Interviewer: The target is arsenite S-adenosylmethyltransferase from Bacteroidota: MIFKALRSNMDVDDSVFDDIYPSKIKQLAERHWTPVHVAKMAAEYLVESPMDKVLDIGAGAGKFCLVGASCTQGMFYGVEQRESLVELSNGLAEKHQVHNVAFIHGNIDEICFSYYDAFYFGIWS

The starting antibody Fv is: VH: QVQLQESGPGLVKPSQTLSLTCSFSGFSISKYNSFSGWIRQPSGKGLEWLAHIGYADNTYYNPSLKSRLTISKDTSKNQVSLKITSVTAADTAVYFCAHIKKGIIDEYYWGQGTLVTVSS VL: DIQMTQSTSSLSASVGDRVTITCRASQSVRFFLNWYQQKPGKAVKLLIYYINTLQSGVPSRFSGSGSGTDYTLTISSLQQEDFATYFCQQFYYDSATFGQGTKLEIK

The two are predicted to dock like this:
């Protein structure tokens, strides 16, 4: 439902989207996560061609990547230091059938930047 | 070394339930961002996807066979199983298990297949 | 239900030929399209995923292209070991259906 709407290029309210997360994780967001409309606009700007690879550095709970992968033709990757968030984000991607996304446990200094076509730096932590 | 091994009965009588197990070695099926599934191939025919199950235990079935199929995962045994109820001669095929680990570079693994014959 | 159609069931070619194998989806599968190779009595081998991404260890003479509903596997200079059956597969959300296969034979 939420992701079907995003795939149809429709807007989705943050409160509706954020309900995919466990209450504990949602409480930690405290409006720090990238809003859905910002993620959509940024993803549409960054994906110039189908299958462009977008890296989100500091993916957090994966919101930017999940929105971007759903509303564009790009491939989305998120790097996150907190393994529990990586597991959560990958689990949500599977649960909601968002297949053009992968979340990676690691640090910025482990990244092979030449693999990616575009970058997003989430200022929302 | 990653290996997938199918295990099945070889011969099943019509109307019975066919049970298949795929055992994994060299990695854990509990790893995130992965899918495991079953594909079959009747002699001289193409590949037919049957079902797959994901890391979060979401199940997906071929709609034409869905009423007869059950896929399950046992992470403690590192196994994925498929049951097909009410089998007929049309279910005679080589059965493959497969696994996809998604990441920056996707990894695809297939078993060698196991022949199942449905015959009286 | 997404159907995948490989209209050519068999194709004859010689070593060194450029070979094109086609696959059509009944509806758009975005970029969730894979190509596989199977030799008689052998395991199925992934060649290409996401339309045009070459699997590790697959020779660069293999390439993929396409969009929407029409997809192509190309072998730029056919080698002896390339005679096999080739399958396309969609993996779009809730299913993973295969094309019927195209058998590539020595001419």
């Amino acid at each position: 439902m939420i992701f079907k709407a995003l795939r149809s290029n429709m807007d989705v309210d943050d409160s509706v989207f954020d309900d995919i997360y466990p209450s504990k994780i949602k409480q930690l967001a405290e409006r720090h996560w990238t809003p859905v409309h910002v993620a959509k606009m940024a993803a549409e700007y960054l994906v110039e061609s189908p299958m462009d690879k977008v890296l989100d550095i500091g993916a957090g709970a994966g919101k930017f990547c999940l929105v971007g992968a759903s509303c564009t033709q790009g491939m989305f990757y998120g790097v996150e230091q907190r393994e529990s968030l990586v597991e959560l984000s990958n689990g949500l991607a599977e649960k909601h059938q968002v297949h053009n996304v992968a979340f990676i446990h690691g640090n910025i200094d482990e990244i092979c930047f030449s693999y990616y076509d575009a970058f997003y730096f989430g200022i929302w932590s | 070394q990653v290996q997938l091994q199918e295990s099945g009965p070889g011969l099943v009588k019509p109307s019975q339930t066919l049970s298949l197990t795929c055992s994994f070695s060299g990695f854990s099926i509990s790893k995130y961002n992965s899918f495991s599934g079953w594909i079959r191939q009747p002699s001289g025919k193409g590949l037919e996807w049957l079902a797959h199950i994901g890391y979060a235990d979401n199940t997906y079935y071929n709609p034409s066979l869905k009423s007869r199929l059950t896929i399950s995962k046992d992470t403690s045994k590192n196994q994925v199983s498929l049951k097909i109820t009410s089998v007929t001669a049309a279910d005679t095929a080589v059965y493959f298990c497969a696994h996809i680990k998604k990441g920056i570079i996707d990894e695809y693994y297939w078993g060698q297949g196991t022949l199942v014959t449905v015959s009286s | 239900d997404i159907q995948m159609t490989q209209s050519t069931s068999s194709l004859s070619a010689s070593v060194g030929d450029r070979v094109t194998i086609t696959c059509r989806a009944s509806q758009s599968v975005r970029f969730f399209l894979n190509w596989y190779q199977q030799k008689p009595g052998k395991a199925v081998k992934l060649l290409i995923y996401y339309i045009n991404t070459l699997q590790s260890g697959v020779p660069s003479r293999f390439s993929g292209s396409g969009s929407g509903t029409d997809y192509t596997l190309t072998i730029s200079s056919l080698q002896q070991e390339d005679f096999a059956t080739y399958f396309c597969q969609q993996f779009y959300y809730d299913s993973a259906t295969f094309g019927q296969g195209t058998k590539l034979e020595i001419k």

Designer: All structures and binding effects here come from a computational model, with nothing measured.

Interviewer: Numbering each chain sequentially, what do VH I104V and VL F31Q do?

Designer: This mutant is favored by the calculation and becomes the working design. In CDR-L1, VL Gln31 keeps the phenylalanine's contacts with target Met51 and Gln73, gives up Met75 and Asn100, and adds hydrogen bonds to the backbone of Gln73 and Gly74. In CDR-H3, the shorter VH Val104 retains target Tyr115 but loses target Ile104. The pair alone cannot show which replacement matters.

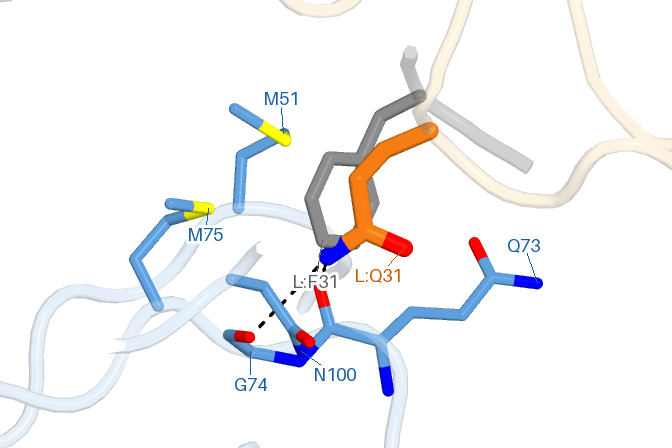
VL F31Q beside target Met51, Gln73 and Gly74, with the old side chain gray, the new one orange and target residues blue. Here and below, any dashes link polar atoms that lie close in one sampled model; some don't hold up in repeat predictions, and the text doesn't count them.

Interviewer: What about VH V104F with VL D94S?

Designer: That is expected to be a weaker binder. VH Phe104 trades target Tyr115 for Val79, Ile104, Ile111 and Tyr116, while VL Ser94 in CDR-L3 loses the aspartate's backbone hydrogen bond to target Gln97. VH Lys102 also comes off target His99. The added hydrophobic contact apparently does not compensate.

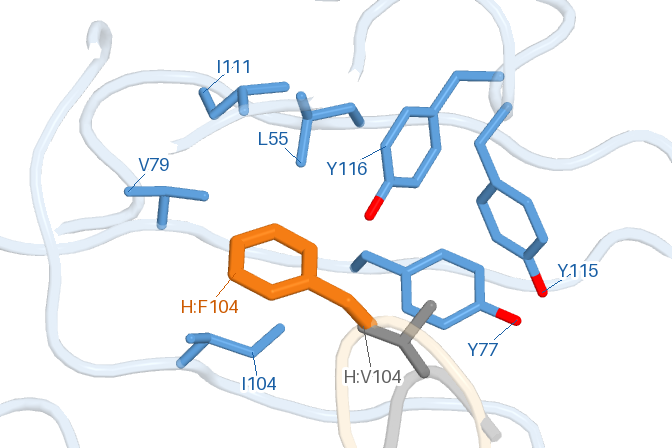
VH V104F among target Val79, Ile104, Ile111, Tyr115 and Tyr116.

Interviewer: And VH Y32H with VL F32Q?

Designer: The pair is predicted to be very damaging. In the working design, VH Tyr32 of CDR-H1 rests on target Val86 and Glu87, and VL Phe32 on target His99 and Asn100. The mutant cannot be placed reliably, so blaming the smaller, more polar side chains is only an inference.

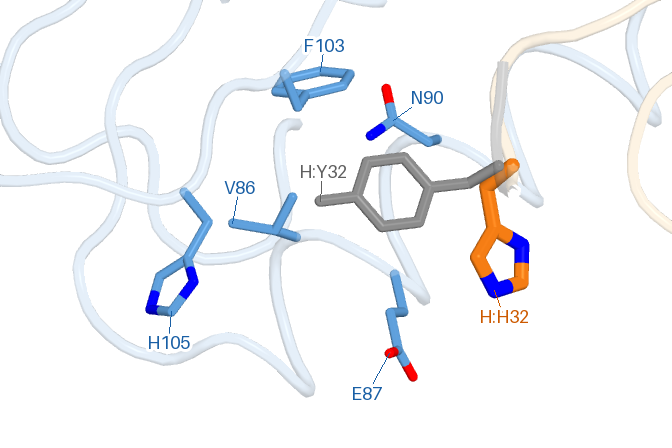
VH Y32H laid onto the working design's pose, near target Val86, Glu87 and Asn90.

Interviewer: How do VH N58K and VL Q31S fare?

Designer: They are disfavored by the calculation, and the antibody sits differently. VH Asn58 in CDR-H2 only grazes target Glu94 and Lys95, whereas the lysine makes a salt bridge with target Asp52 and a backbone hydrogen bond to Glu48. VL Ser31 lies against target His99, without the glutamine's hydrogen bonds. The shift makes the two effects hard to separate.

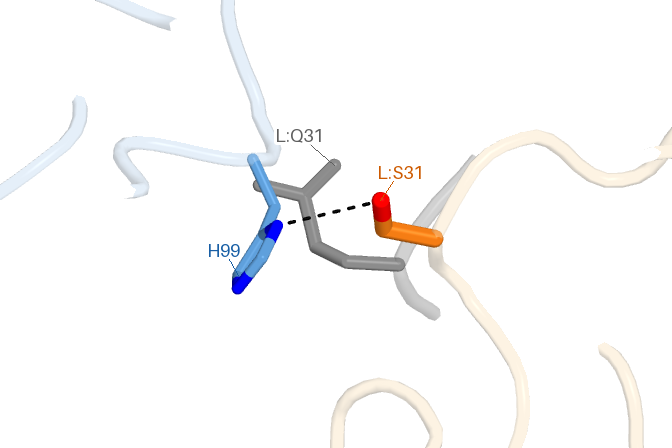
VL Q31S near target His99, with the working design laid onto the mutant's pose.

Interviewer: What happens with VL R30I and VL D94I?

Designer: They are expected to hurt badly, and no dependable pose emerges. VL Arg30 normally hydrogen-bonds to the backbone of target Ala69, Ser70 and Thr72, at the end of a helix. An isoleucine side chain cannot do that, though replacing VL Asp94 beside target Gln97 may also contribute.

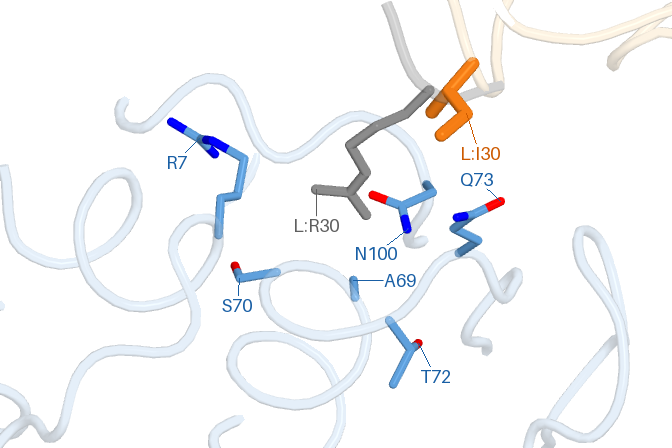
VL R30I near target Ala69, Ser70 and Thr72.

Interviewer: What does VL Q31F do alone?

Designer: Restoring phenylalanine is expected to hurt. The ring regains target Met75 and Asn100 but forfeits the hydrogen bonds to Gln73 and Gly74. This isolates VL position 31 and suggests that the target loop's backbone is better served by an amide than by broader nonpolar contact.

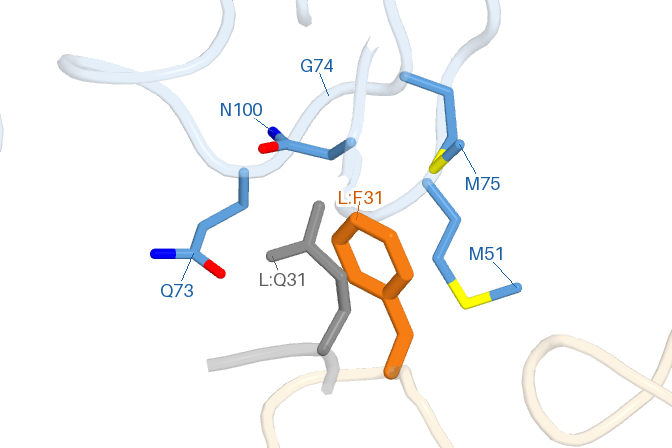
VL Q31F beside target Met51, Gln73, Gly74, Met75 and Asn100.

Interviewer: And VH G54M?

Designer: It is strongly disfavored by the calculation. VH Gly54 hardly meets target Glu94, yet methionine leaves the model without a trustworthy pose. The contacts do not explain this; perhaps CDR-H2 needs glycine's small size or backbone freedom.

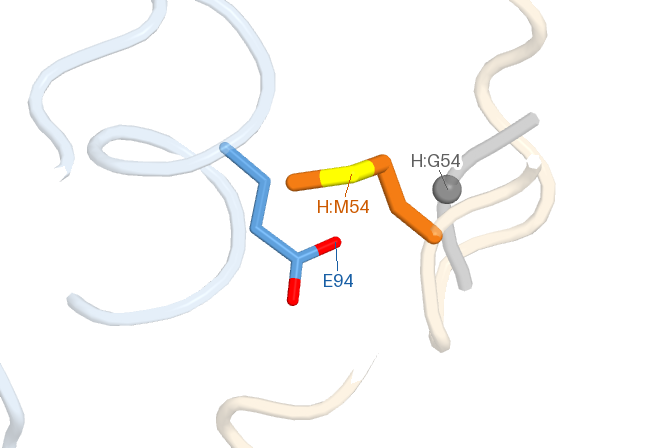
VH G54M next to target Glu94.

Interviewer: What about VH Y32S with VH N33T?

Designer: This mutant is expected to be a much weaker binder, and its placement is uncertain. Serine removes the ring lying against target Val86 and Glu87, and threonine replaces the amide that hydrogen-bonds to target Asn90. Either could loosen the hold of CDR-H1 on that helix.

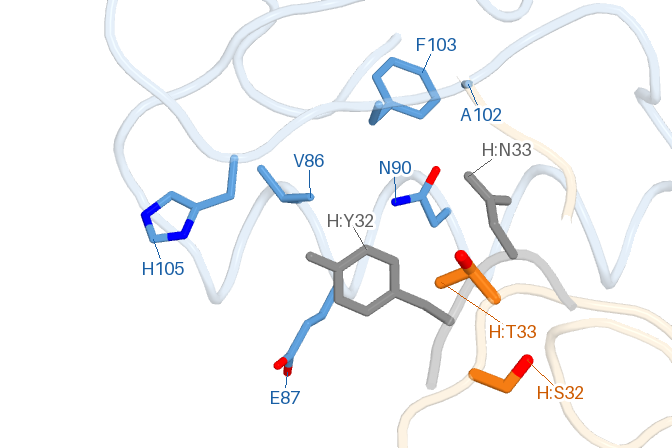
VH Y32S and VH N33T laid onto the working design's pose, near target Val86, Glu87 and Asn90.

Interviewer: How does VL D94P compare?

Designer: It is predicted to be severely damaging, with no reliable pose. VL Asp94 makes a backbone hydrogen bond to target Gln97. Proline lacks a backbone NH and restricts the chain's angles, so it may distort CDR-L3 well beyond that one bond.

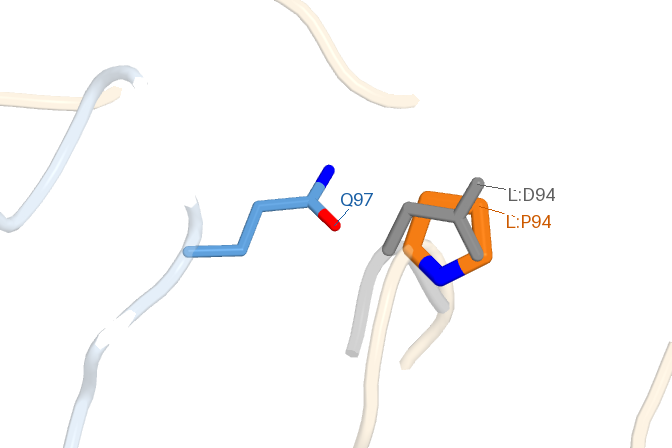
VL D94P beside target Gln97.

Interviewer: And VH N58Y?

Designer: That is predicted to be advantageous, and it joins the working design. Where asparagine only brushes target Glu94 and Lys95, tyrosine lies against both and makes a backbone hydrogen bond to Glu94. Its ring plausibly suits the aliphatic stems of these charged residues. Nearby, VH His52, VH Asp57 and VH Tyr60 gain hydrogen bonds to target Gln97, Glu94 and Lys95, respectively. The bond from VL Asp94 to target Gln97 disappears, so it seems dispensable.

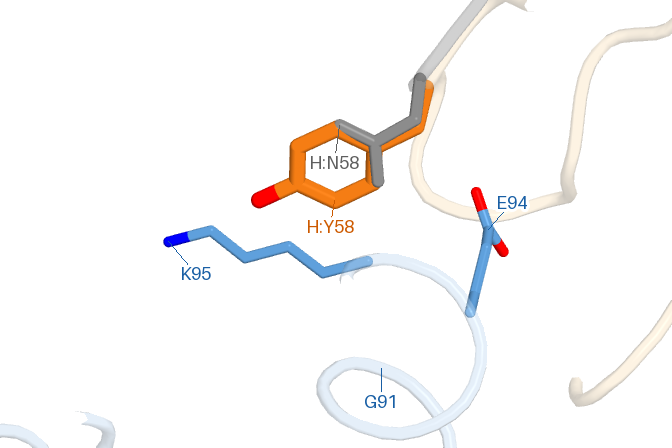
VH N58Y beside target Gly91, Glu94 and Lys95.

Interviewer: What do VH A56K and VL Y92I do?

Designer: Together they are expected to hurt. VH Lys56 keeps the alanine's backbone bond to target Glu94 and adds packing against Gly91 and Glu94. However, VL Ile92 loses the tyrosine's contact with target Arg7, VL Arg30 ends up near that like charge, and VH His52 loses its bond to target Gln97. These costs may outweigh the gain.

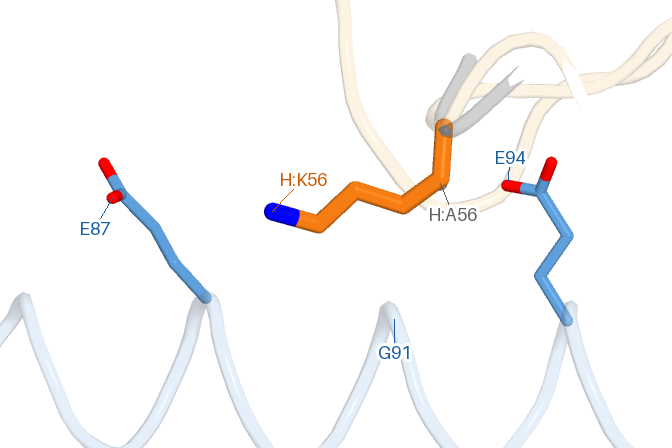
VH A56K near target Glu87, Gly91 and Glu94.

Interviewer: And VL R30G with VL Y92N?

Designer: The calculation strongly disfavors them. Glycine gives up the arginine's hydrogen bonds to target Ala69, Ser70 and Thr72. VL Asn92 leaves target Arg7 and only skims His99. Two light-chain contact points go at once, so neither takes the blame alone.

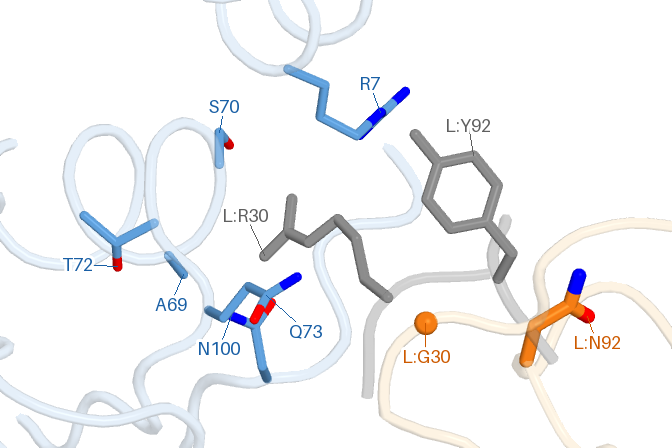
VL R30G and VL Y92N near target Arg7, Ala69, Ser70 and Thr72.

Interviewer: What about VL F32S by itself?

Designer: It is expected to be a far weaker binder. Serine hydrogen-bonds to target His99, but the ring's packing against His99 and Asn100 is gone, as is the bond from VL Tyr50 to that histidine's backbone. A small polar group seems a poor substitute for an aromatic face here.

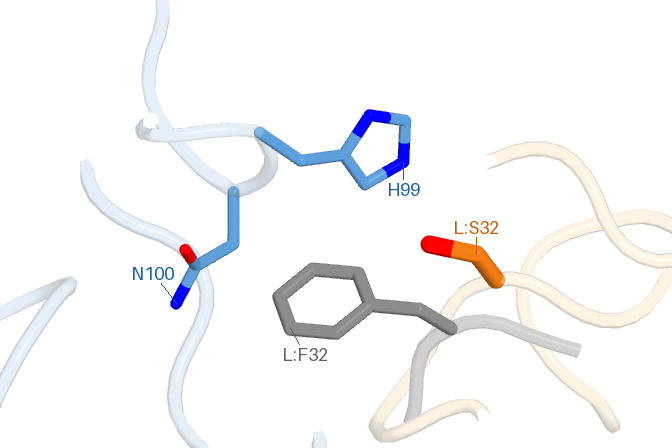
VL F32S beside target His99 and Asn100.

Interviewer: How do VH Y60F and VH V104I fare?

Designer: They are expected to help, and both enter the working design. VH Phe60 stays against target Gln97, although it loses the tyrosine's bonds to the backbone of Glu94 and Lys95. VH Ile104, the starting residue again, touches target Tyr77, Tyr115 and Tyr116, whereas valine touches target Ile104 and Tyr115, with a backbone bond to the latter. The extra carbon may fit the tyrosine cluster better, but neither replacement is isolated. VH Asn33 also moves from target Asn90 to Ala102.

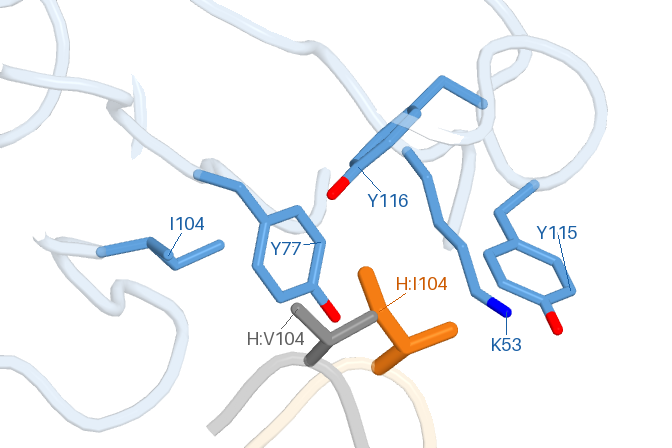
VH V104I among target Tyr77, Ile104, Tyr115 and Tyr116.

Interviewer: What happens with VH G103A and VL F32M?

Designer: That pair is predicted to be very damaging. VH Ala103 loses the glycine's backbone hydrogen bond to target Tyr77, on a strand. VL Met32 still reaches target His99 and Asn100, though a flexible chain may fit less well than a flat ring. Either could be responsible.

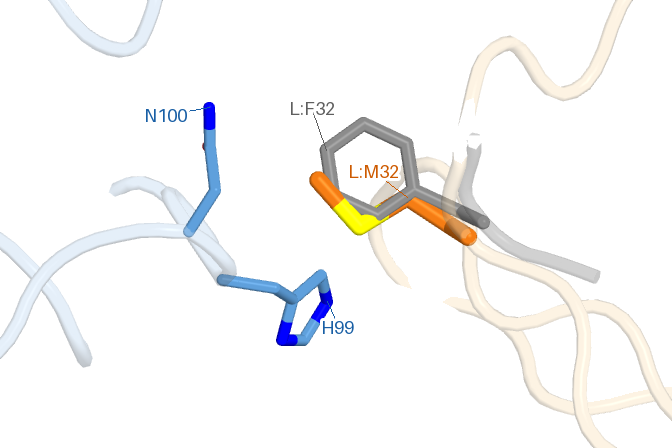
VL F32M beside target His99 and Asn100.

Interviewer: And VL F91T?

Designer: It is expected to hurt greatly. VL Phe91 presses against target His99 and makes a backbone hydrogen bond to it, while threonine scarcely reaches it. VL Tyr93 also loses its contacts with target His99 and Arg7, suggesting that the phenylalanine helps position CDR-L3.

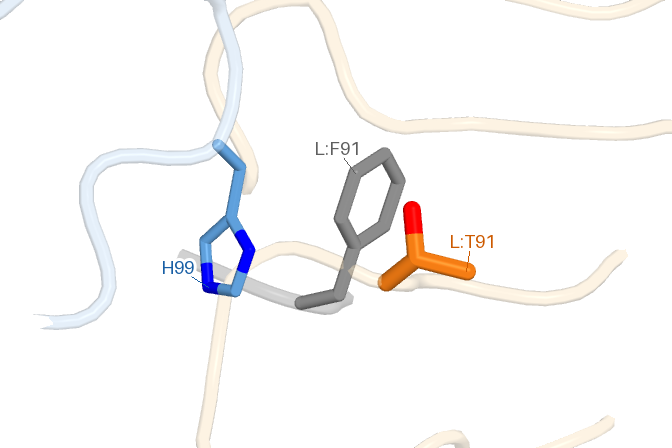
VL F91T next to target His99.

Interviewer: What about VH N33R with VH Y55D?

Designer: They are heavily disfavored by the calculation. In the working design, VH Asn33 touches target Ala102 and VH Tyr55 makes a backbone bond to target Glu94. Arginine may be too bulky, and aspartate may repel the glutamate, but without a credible pose both ideas are tentative.

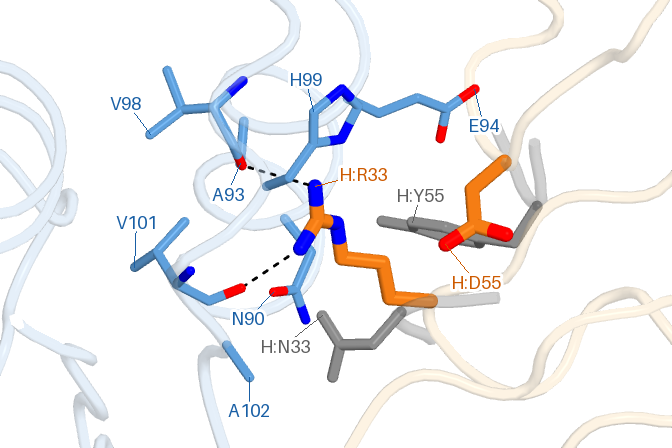
VH N33R and VH Y55D near target Asn90, Glu94 and Ala102.

Interviewer: Which design ranks highest overall?

Designer: The one differing from the start by VH N58Y, VH Y60F and VL F31Q. It is expected to be a much stronger binder, and its interface is modelled with confidence: VH: QVQLQESGPGLVKPSQTLSLTCSFSGFSISKYNSFSGWIRQPSGKGLEWLAHIGYADYTFYNPSLKSRLTISKDTSKNQVSLKITSVTAADTAVYFCAHIKKGIIDEYYWGQGTLVTVSS VL: DIQMTQSTSSLSASVGDRVTITCRASQSVRQFLNWYQQKPGKAVKLLIYYINTLQSGVPSRFSGSGSGTDYTLTISSLQQEDFATYFCQQFYYDSATFGQGTKLEIK

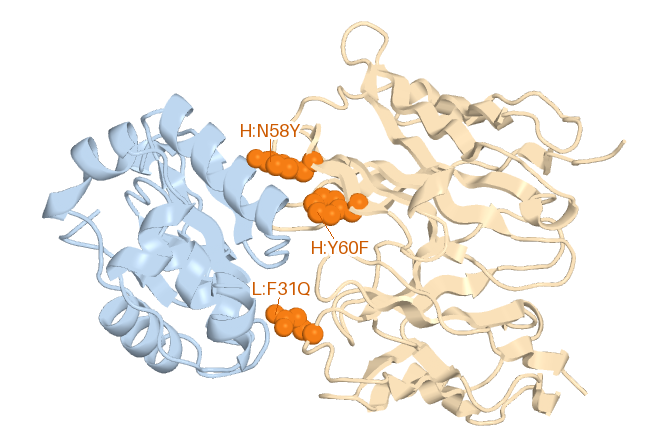
The whole final complex, with the target pale blue, the binder pale orange and side chains that differ from the start as orange spheres.

Interviewer: So what does this target want from a binder?

Designer: The predictions favor aromatic rings at VL 32 and VL 91 around target His99, and tyrosine at VH 58 against target Glu94 and Lys95, beside the backbone bonds of CDR-H2. They favor hydrogen-bonding side chains facing the target backbone from Ala69 to Gly74: glutamine at VL 31 and probably arginine at VL 30. Paired replacements also point, less firmly, to isoleucine at VH 104, phenylalanine at VH 60, glycine at VH 103, and tyrosines at VH 32 and VL 92. The predictions argue against bulk at VH Gly54, proline at VL 94, and small polar side chains in place of the rings that meet target His99.